# Reading a minibinder interface, one variant at a time

The target is the SMODS-associated and fused to various effectors domain-containing protein from Pseudomonadaceae.

Target sequence: MKTEPVINLTKFKVTPELASFGVHDLSNWKEFQEIRSLLYYPDPPNREQIAQRVERLTAIALREAKKTGSTQVLVSCPPWMLSPLCKELLYLNMQPVVTFTKSNNDKGVTVISLVNAA

Starting binder sequence: MSEKEQDMLFKLMIKDMRANGYSEATLQKFINAYKAAKSKDEKMEVLYQMLQFMPVEQFLALVKEARKIVNQ

Predicted structure:
Amino acid sequence: MKTEPVINLTKFKVTPELASFGVHDLSNWKEFQEIRSLLYYPDPPNREQIAQRVERLTAIALREAKKTGSTQVLVSCPPWMLSPLCKELLYLNMQPVVTFTKSNNDKGVTVISLVNAA
Amino acid sequence: MSEKEQDMLFKLMIKDMRANGYSEATLQKFINAYKAAKSKDEKMEVLYQMLQFMPVEQFLALVKEARKIVNQ
Repeated sequence: MKTEPVINLTKFKVTPELASFGVHDLSNWKEFQEIRSLLYYPDPPNREQIAQRVERLTAIALREAKKTGSTQVLVSCPPWMLSPLCKELLYLNMQPVVTFTKSNNDKGVTVISLVNAA
Repeated sequence: MSEKEQDMLFKLMIKDMRANGYSEATLQKFINAYKAAKSKDEKMEVLYQMLQFMPVEQFLALVKEARKIVNQ
């Protein structure tokens, strides 16, 4: 079984745990920094705001896919973005994935696997 | 992406590549590959290979245009 590379489209740097599942940070440092603002909603969102941010996130993912050949994308976003983001990624033949985690009473949360988000 | 949207996107990408000075030999190789593609997945693979010849922003603009043309 081969570990397929996975684009980190989340606001967090890849940990050694996530790296073990094939997740890698974006090559473009400025775009990584931008993700935090694209995922932050201090006020209730409207459709245009969501669509515009989904479009920008999709472009960031596609740029990394162009560079690395990766077609899987780790996503972590507010619930109102998840469906439209997954739809756009799938439209472009990229597979969105999310972490499946379990609580560890001793040391917090462990990532068990990546699962298809849609 | 529907097959109609893929076909329209292909036409727009060829037009864009020609406008940007790529040789007819290069364009013909993509045309032949696209004609030989037998499935949506194979067609998408050709479009992804063509993506290497343009910026992501231009590709996404052409995707928008193709969606608009096909779905009006």

Every structure and binding outcome described here was predicted by computer, and none was measured.

## Helices 3 and 4 and their surroundings

The starting binder served as the first baseline, and the first variant changed its Met54 to Gln and Glu57 to Arg. Met54, in the loop before helix 4, hydrogen-bonded through its backbone to target Lys66, while Glu57, on helix 4, formed a salt bridge with target Arg63. Computed binding went down sharply, and neither change was kept. Gln54 preserved the backbone bond, but Arg57 found no lasting partner. Putting a positive charge beside a target arginine was the likely problem, although the two changes were not separated.

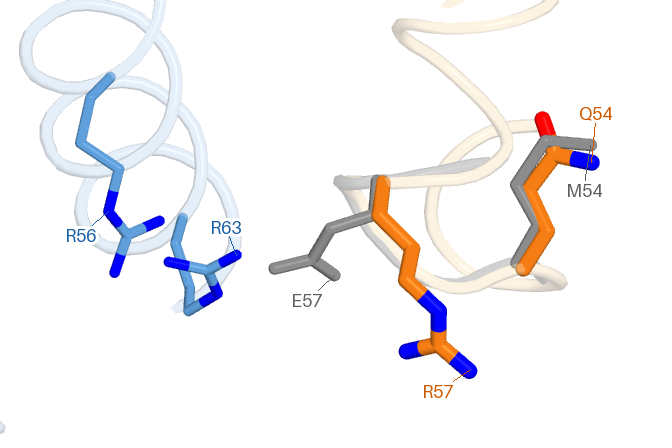
Met54 to Gln and Glu57 to Arg with target Arg56 and Arg63, showing old side chains in gray, new ones in orange and target residues in blue. Each close-up shows one of several predicted models, with close polar atoms joined by dashes; the text follows the consensus of the predictions, so the two can differ.

Next came Tyr48 to Val on binder helix 3 and Phe59 to Met on helix 4. Both aromatic residues had rested against target Leu62, and Tyr48 also hydrogen-bonded to the backbone of target Leu92. By the model, this variant was far less likely to bind, and it was dropped. It could not be placed reliably on the target, perhaps because valine lacks tyrosine's reach and hydroxyl, while methionine replaces a rigid ring with a flexible chain.

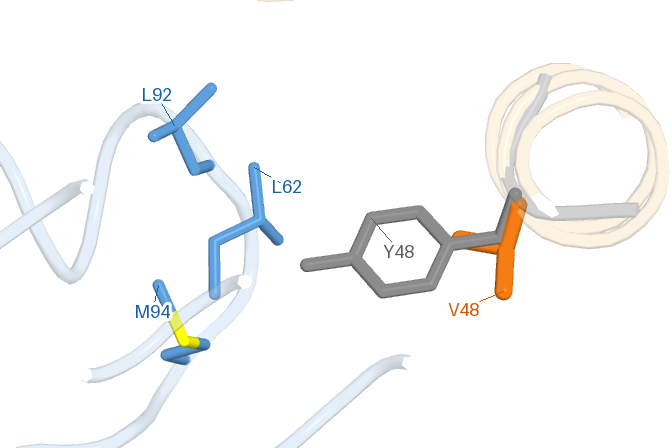
Tyr48 to Val, laid onto the baseline's pose, with target Leu62, Leu92 and Met94.

Ala25 to Lys altered a position on binder helix 2 that had no regular contact with the target. Computed binding stayed about level, so the baseline stood. The lysine found no partner either, which probably explains why its added length and charge mattered so little.

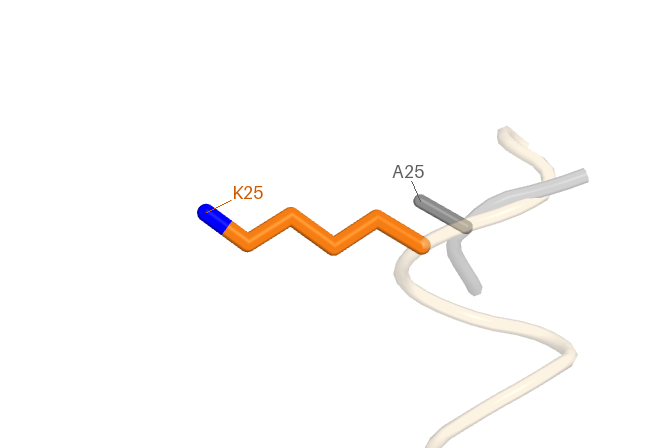
Ala25 to Lys, with no target residue close enough to draw.

Binder Met54 to Asp was then paired with Val56 to Trp. Met54 supplied the backbone bond to target Lys66, and Val56, at the start of helix 4, nestled among target Ala59, Leu62, Arg63 and Lys66. The predicted effect was strongly negative, and the pair was discarded. No dependable bound arrangement emerged. Tryptophan may have been too bulky for the space valine filled, though the aspartate could also have disturbed the loop.

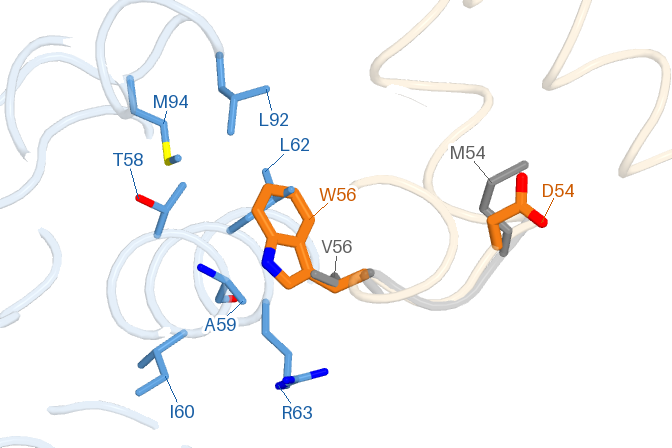
Val56 to Trp and Met54 to Asp, laid onto the baseline's pose, with target residues including Ala59, Leu62 and Arg63.

Val56 to Gln changed that same nestled binder residue on its own. This was predicted to weaken binding greatly, so valine stayed. The model again left the binder's placement uncertain. Glutamine is longer than valine and its amide is costly to bury, so both replacements were consistent with a site suited to a compact, nonpolar side chain.

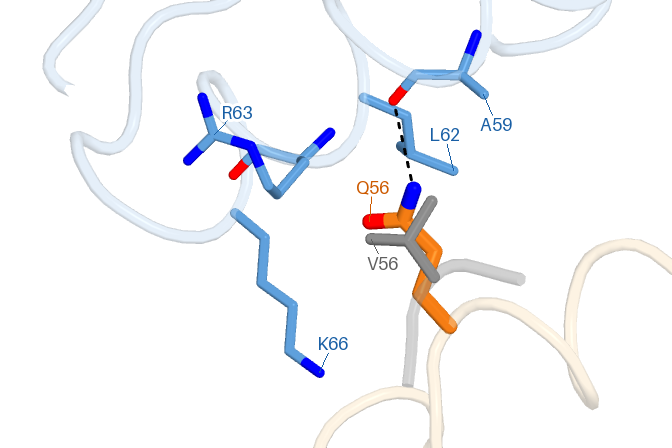
Val56 to Gln with target Ala59, Leu62, Arg63 and Lys66.

On binder helix 3, Tyr48 to Gln came with Leu51 to Met. Tyr48 had linked target Leu62 and the Leu92 backbone, and Leu51 had lain against target Leu62 and Lys66. Computed binding went down, leaving the baseline in place. Met51 retained leucine's contacts and added a backbone hydrogen bond to target Lys66, whereas Gln48 only grazed target Asn93. Losing the tyrosine's contacts therefore seemed the likelier cause.

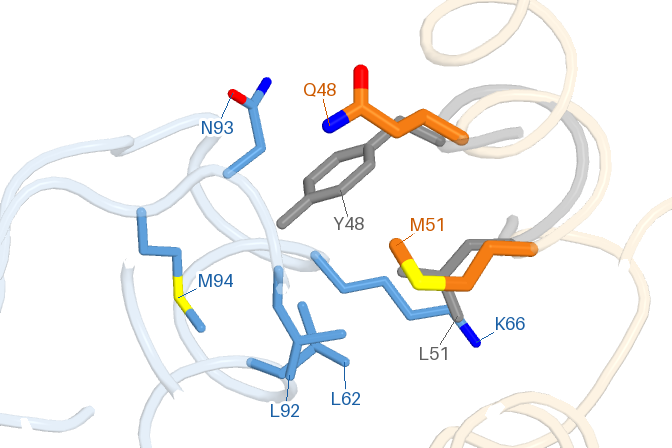
Leu51 to Met and Tyr48 to Gln with target Leu62, Lys66, Leu92 and Asn93.

Another variant combined Glu5 to Ala with Glu57 to Pro. Glu5, on binder helix 1, leaned on target Tyr91 and hydrogen-bonded to it, while Glu57 paired with target Arg63. The model rated this binder much less likely to bind, and it was set aside. No trustworthy complex was available to inspect, but neither new side chain could have made glutamate's polar interactions, and either loss may have contributed.

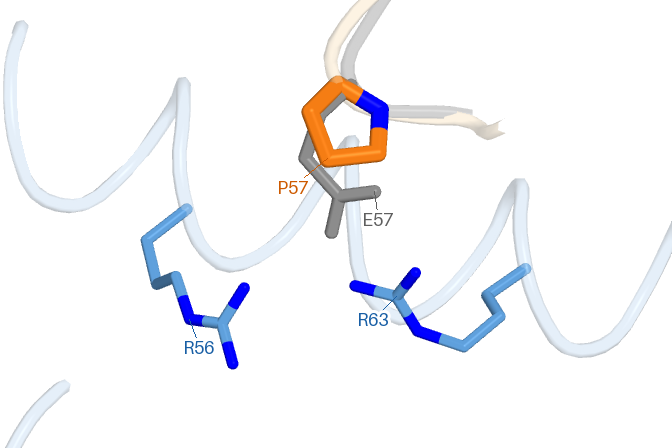
Glu57 to Pro, laid onto the baseline's pose, with target Arg56 and Arg63.

Gln52 to Trp replaced a residue on binder helix 3 that only brushed target Lys66. The change had a large negative predicted effect and was not kept. Trp52 actually packed against that lysine, so the contacts did not explain the result. More contact did not guarantee a better design.

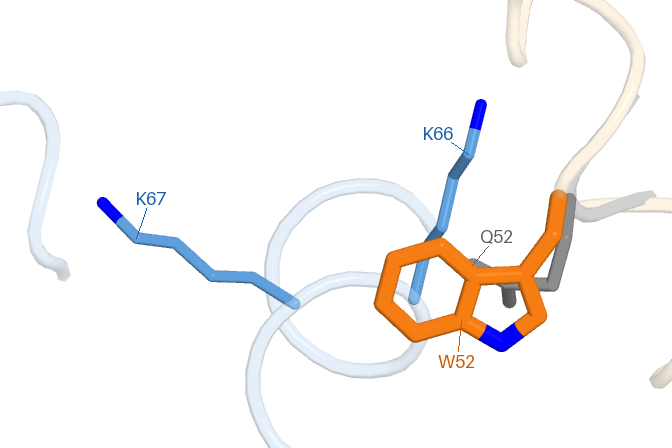
Gln52 to Trp with target Lys66 and Lys67.

Pro55 to Ser, in the binder's loop, was tried with Leu60 to Gln on helix 4. The proline had skimmed target Lys66, and the leucine had sat against target Ala59 and Leu62. Computed binding went up, and both changes entered the baseline. Ser55 remained marginal, while Gln60 kept leucine's packing and added a hydrogen bond to the backbone of target Glu55. That bond may have outweighed the accompanying loss of contact between binder Leu51 and target Leu62, although neither change was tested alone.

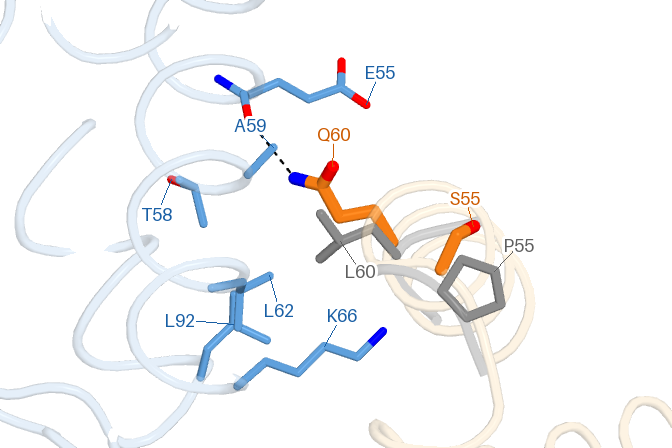
Leu60 to Gln and Pro55 to Ser with target residues including Glu55, Ala59, Leu62 and Lys66.

## Around the target's Asn93 and its arginine pair

Leu47 to Phe enlarged a residue on binder helix 3 that had no steady hold on the target. It was predicted to strengthen binding and was carried forward. Phe47 made no lasting target contact either. Elsewhere, binder Asp41 gained a hydrogen bond to target Asn93, and a bond between the backbones of binder Met1 and target Tyr91 disappeared. The benefit was presumably indirect, perhaps arising from altered packing within the binder.

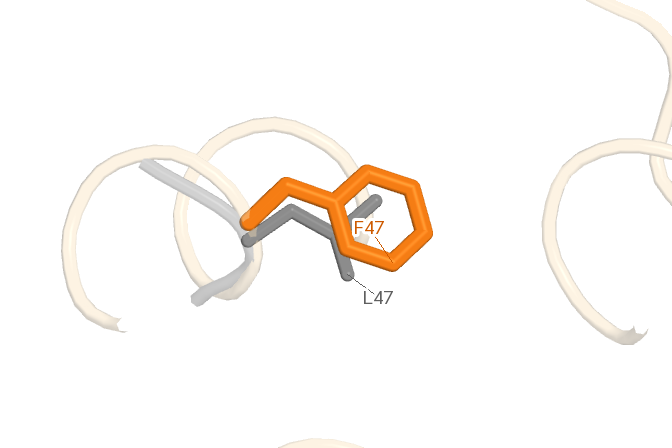
Leu47 to Phe, with no target residue near enough to show.

In this baseline, binder Glu57 formed salt bridges with both Arg56 and Arg63 of the target. Changing Glu57 to Lys sent computed binding far down, so glutamate remained. The model settled on no convincing complex. As with the earlier arginine, reversing the charge probably turned attraction into repulsion.

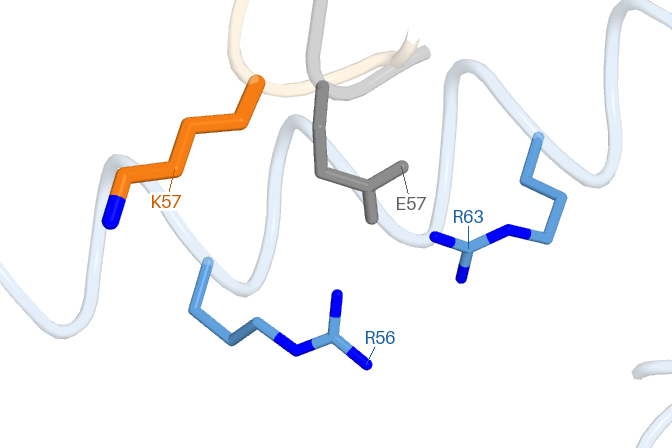
Glu57 to Lys with target Arg56 and Arg63.

Met1 to Val and Met44 to Val were made together. Met1, at the binder's amino terminus, had touched target Tyr91, and Met44, on helix 3, had lain across target Leu92 and Asn93. The predicted effect was heavily negative, and both methionines stayed. The variant's position on the target was unresolved. Short, branched valine may have failed to span the distances methionine covered, and it is also less favorable in a helix.

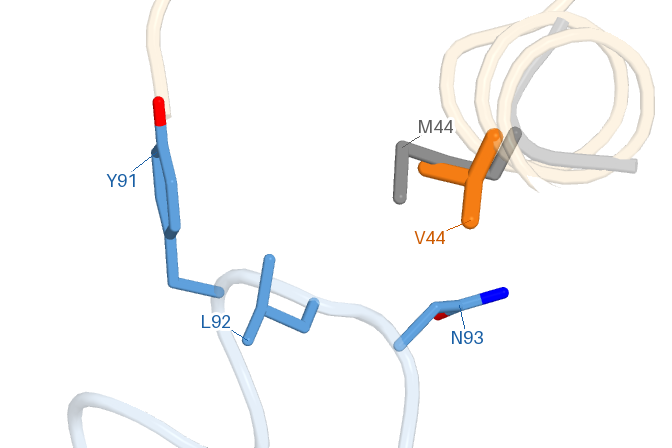
Met44 to Val with target Tyr91, Leu92 and Asn93.

Glu57 to His returned to the binder residue that bridged the two target arginines. By the model, binding became far less likely, and the change was rejected. Once more there was no reliable bound structure. Histidine is mostly neutral, which suggested that avoiding repulsion was not enough and that the negative charge itself mattered.

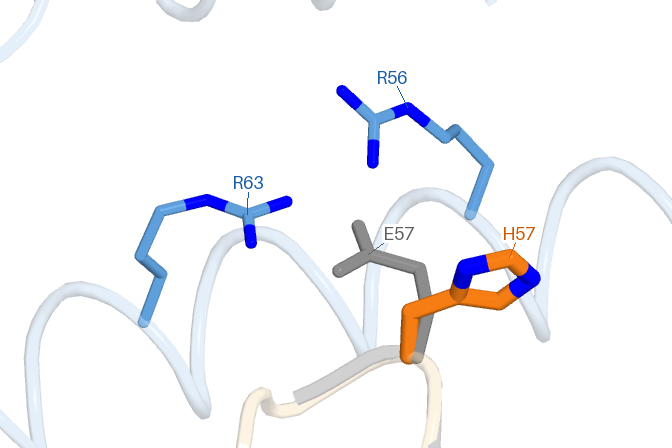
Glu57 to His, laid onto the baseline's pose, with target Arg56 and Arg63.

Asp41 to Ser, on binder helix 3, came with Ser55 to Pro, which restored the original loop residue. Asp41 had hydrogen-bonded to target Asn93, and Ser55 had only just reached target Lys66. The predicted effect was roughly neutral, and the baseline kept Asp41 and Ser55. Each new residue made only glancing contact with its predecessor's partner. Unless the changes offset each other, neither the Asp41 bond nor the loop serine was essential, hinting that Gln60 had mattered more in the earlier pair.

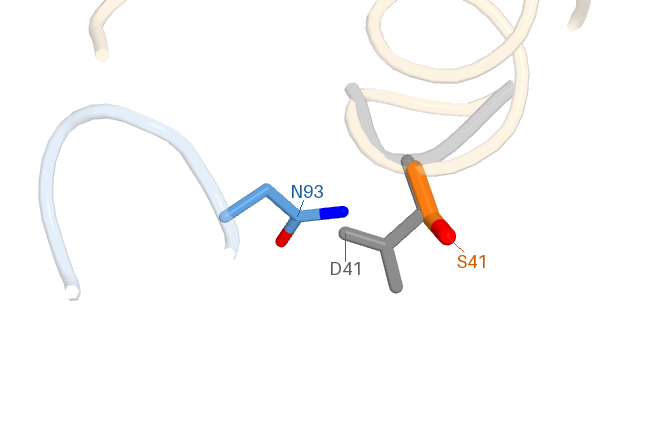
Asp41 to Ser with target Asn93.

## The target's Tyr91 and binder positions outside the contact surface

Binder Glu5 to Asp and Phe59 to Tyr were both chemically conservative changes. Glu5 had packed against and hydrogen-bonded to target Tyr91, and Phe59 had rested on target Leu62. Together they were predicted to weaken binding severely, and neither was retained.

The shorter Asp5 scarcely reached target Tyr91, while Tyr59 packed against target Leu62 and Leu92 and hydrogen-bonded to Asn93. Other contacts shifted too. Binder Tyr48 traded target Leu62 for Thr71, binder Met44 lost target Leu92, and binder Asp41 lost its bond to target Asn93. Binder Gln60 and Val63 gained contacts with target Thr58 and Tyr91, respectively. The new interactions apparently failed to repay the disruption of the old ones.

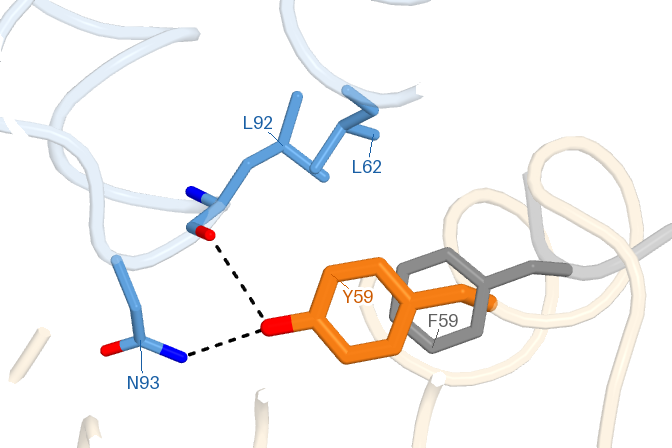
Phe59 to Tyr with target Leu62, Leu92 and Asn93.

Ala25 to Lys reappeared alongside Phe53 to His, at the end of binder helix 3. Neither original residue had engaged the target consistently. The predicted effect was positive, and this variant became the baseline. Neither new residue engaged the target steadily either, so the contacts offered no explanation. Lys25 alone had made little difference, which pointed toward His53, although that comparison had used an earlier baseline.

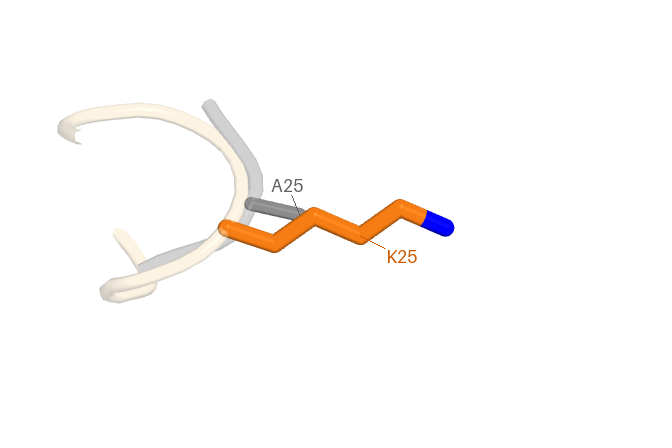
Ala25 to Lys, with no target residue within drawing distance.

Binder Glu5 to Ile was combined with Met44 to Asn. The glutamate had held target Tyr91 through packing and a hydrogen bond, and the methionine had covered target Leu92 and Asn93. Computed binding went down steeply, and the baseline was unchanged. Ile5 hardly met target Tyr91, Asn44 packed only against target Asn93, and binder Asp41 lost its hydrogen bond. Isoleucine's side chain cannot hydrogen-bond, and asparagine is a poor partner for leucine, so both changes plausibly hurt.

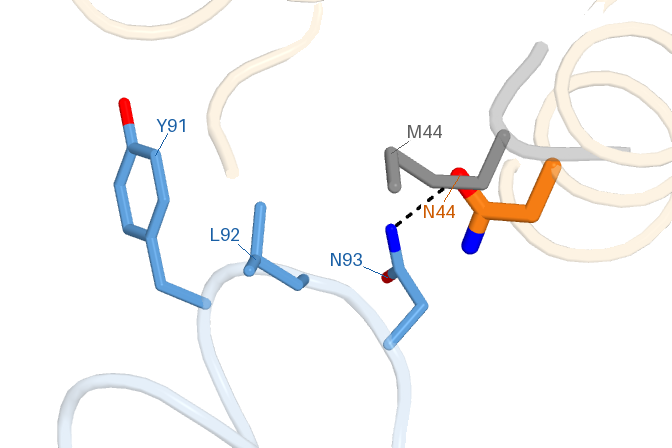
Met44 to Asn with target Tyr91, Leu92 and Asn93.

## The interface as a whole

The best design carried Ala25 to Lys, Leu47 to Phe, Phe53 to His, Pro55 to Ser and Leu60 to Gln. By the model, it was far more likely to bind than the starting binder, and its interface was predicted with confidence.

Final binder sequence: MSEKEQDMLFKLMIKDMRANGYSEKTLQKFINAYKAAKSKDEKMEVFYQMLQHMSVEQFQALVKEARKIVNQ

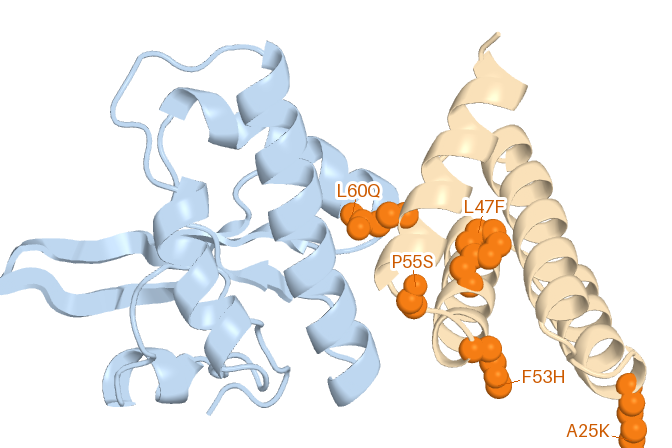
The final complex, with the target in pale blue, the binder in pale orange and the side chains that differ from the start as orange spheres.

The predictions favored a closely fitted nonpolar center over target Ala59, Leu62 and Leu92. On the binder, this meant a compact valine at 56, aromatic rings at Tyr48 and Phe59, and a long, flexible methionine at 44, though only position 56 was tested alone. Glutamine at 60, which combined packing with a hydrogen bond, was part of a favored pair.

Around that center, the predictions favored matched polar partners. The clearest was binder Glu57 facing target Arg56 and Arg63. Binder Glu5 also appeared well suited to target Tyr91, although it was always changed alongside another residue. Binder Lys64 and Arg67 formed salt bridges with target Glu55 and Glu88, respectively, but were never varied.

The predictions disfavored removing the negative charge at binder position 57, putting a bulky or polar residue at 56, and placing tryptophan at 52. Variants that shortened the side chains at 5, 44 or 48 also fared poorly. They favored keeping those contacts intact while adjusting nearby positions, including ones such as 47 that had no steady contact with the target.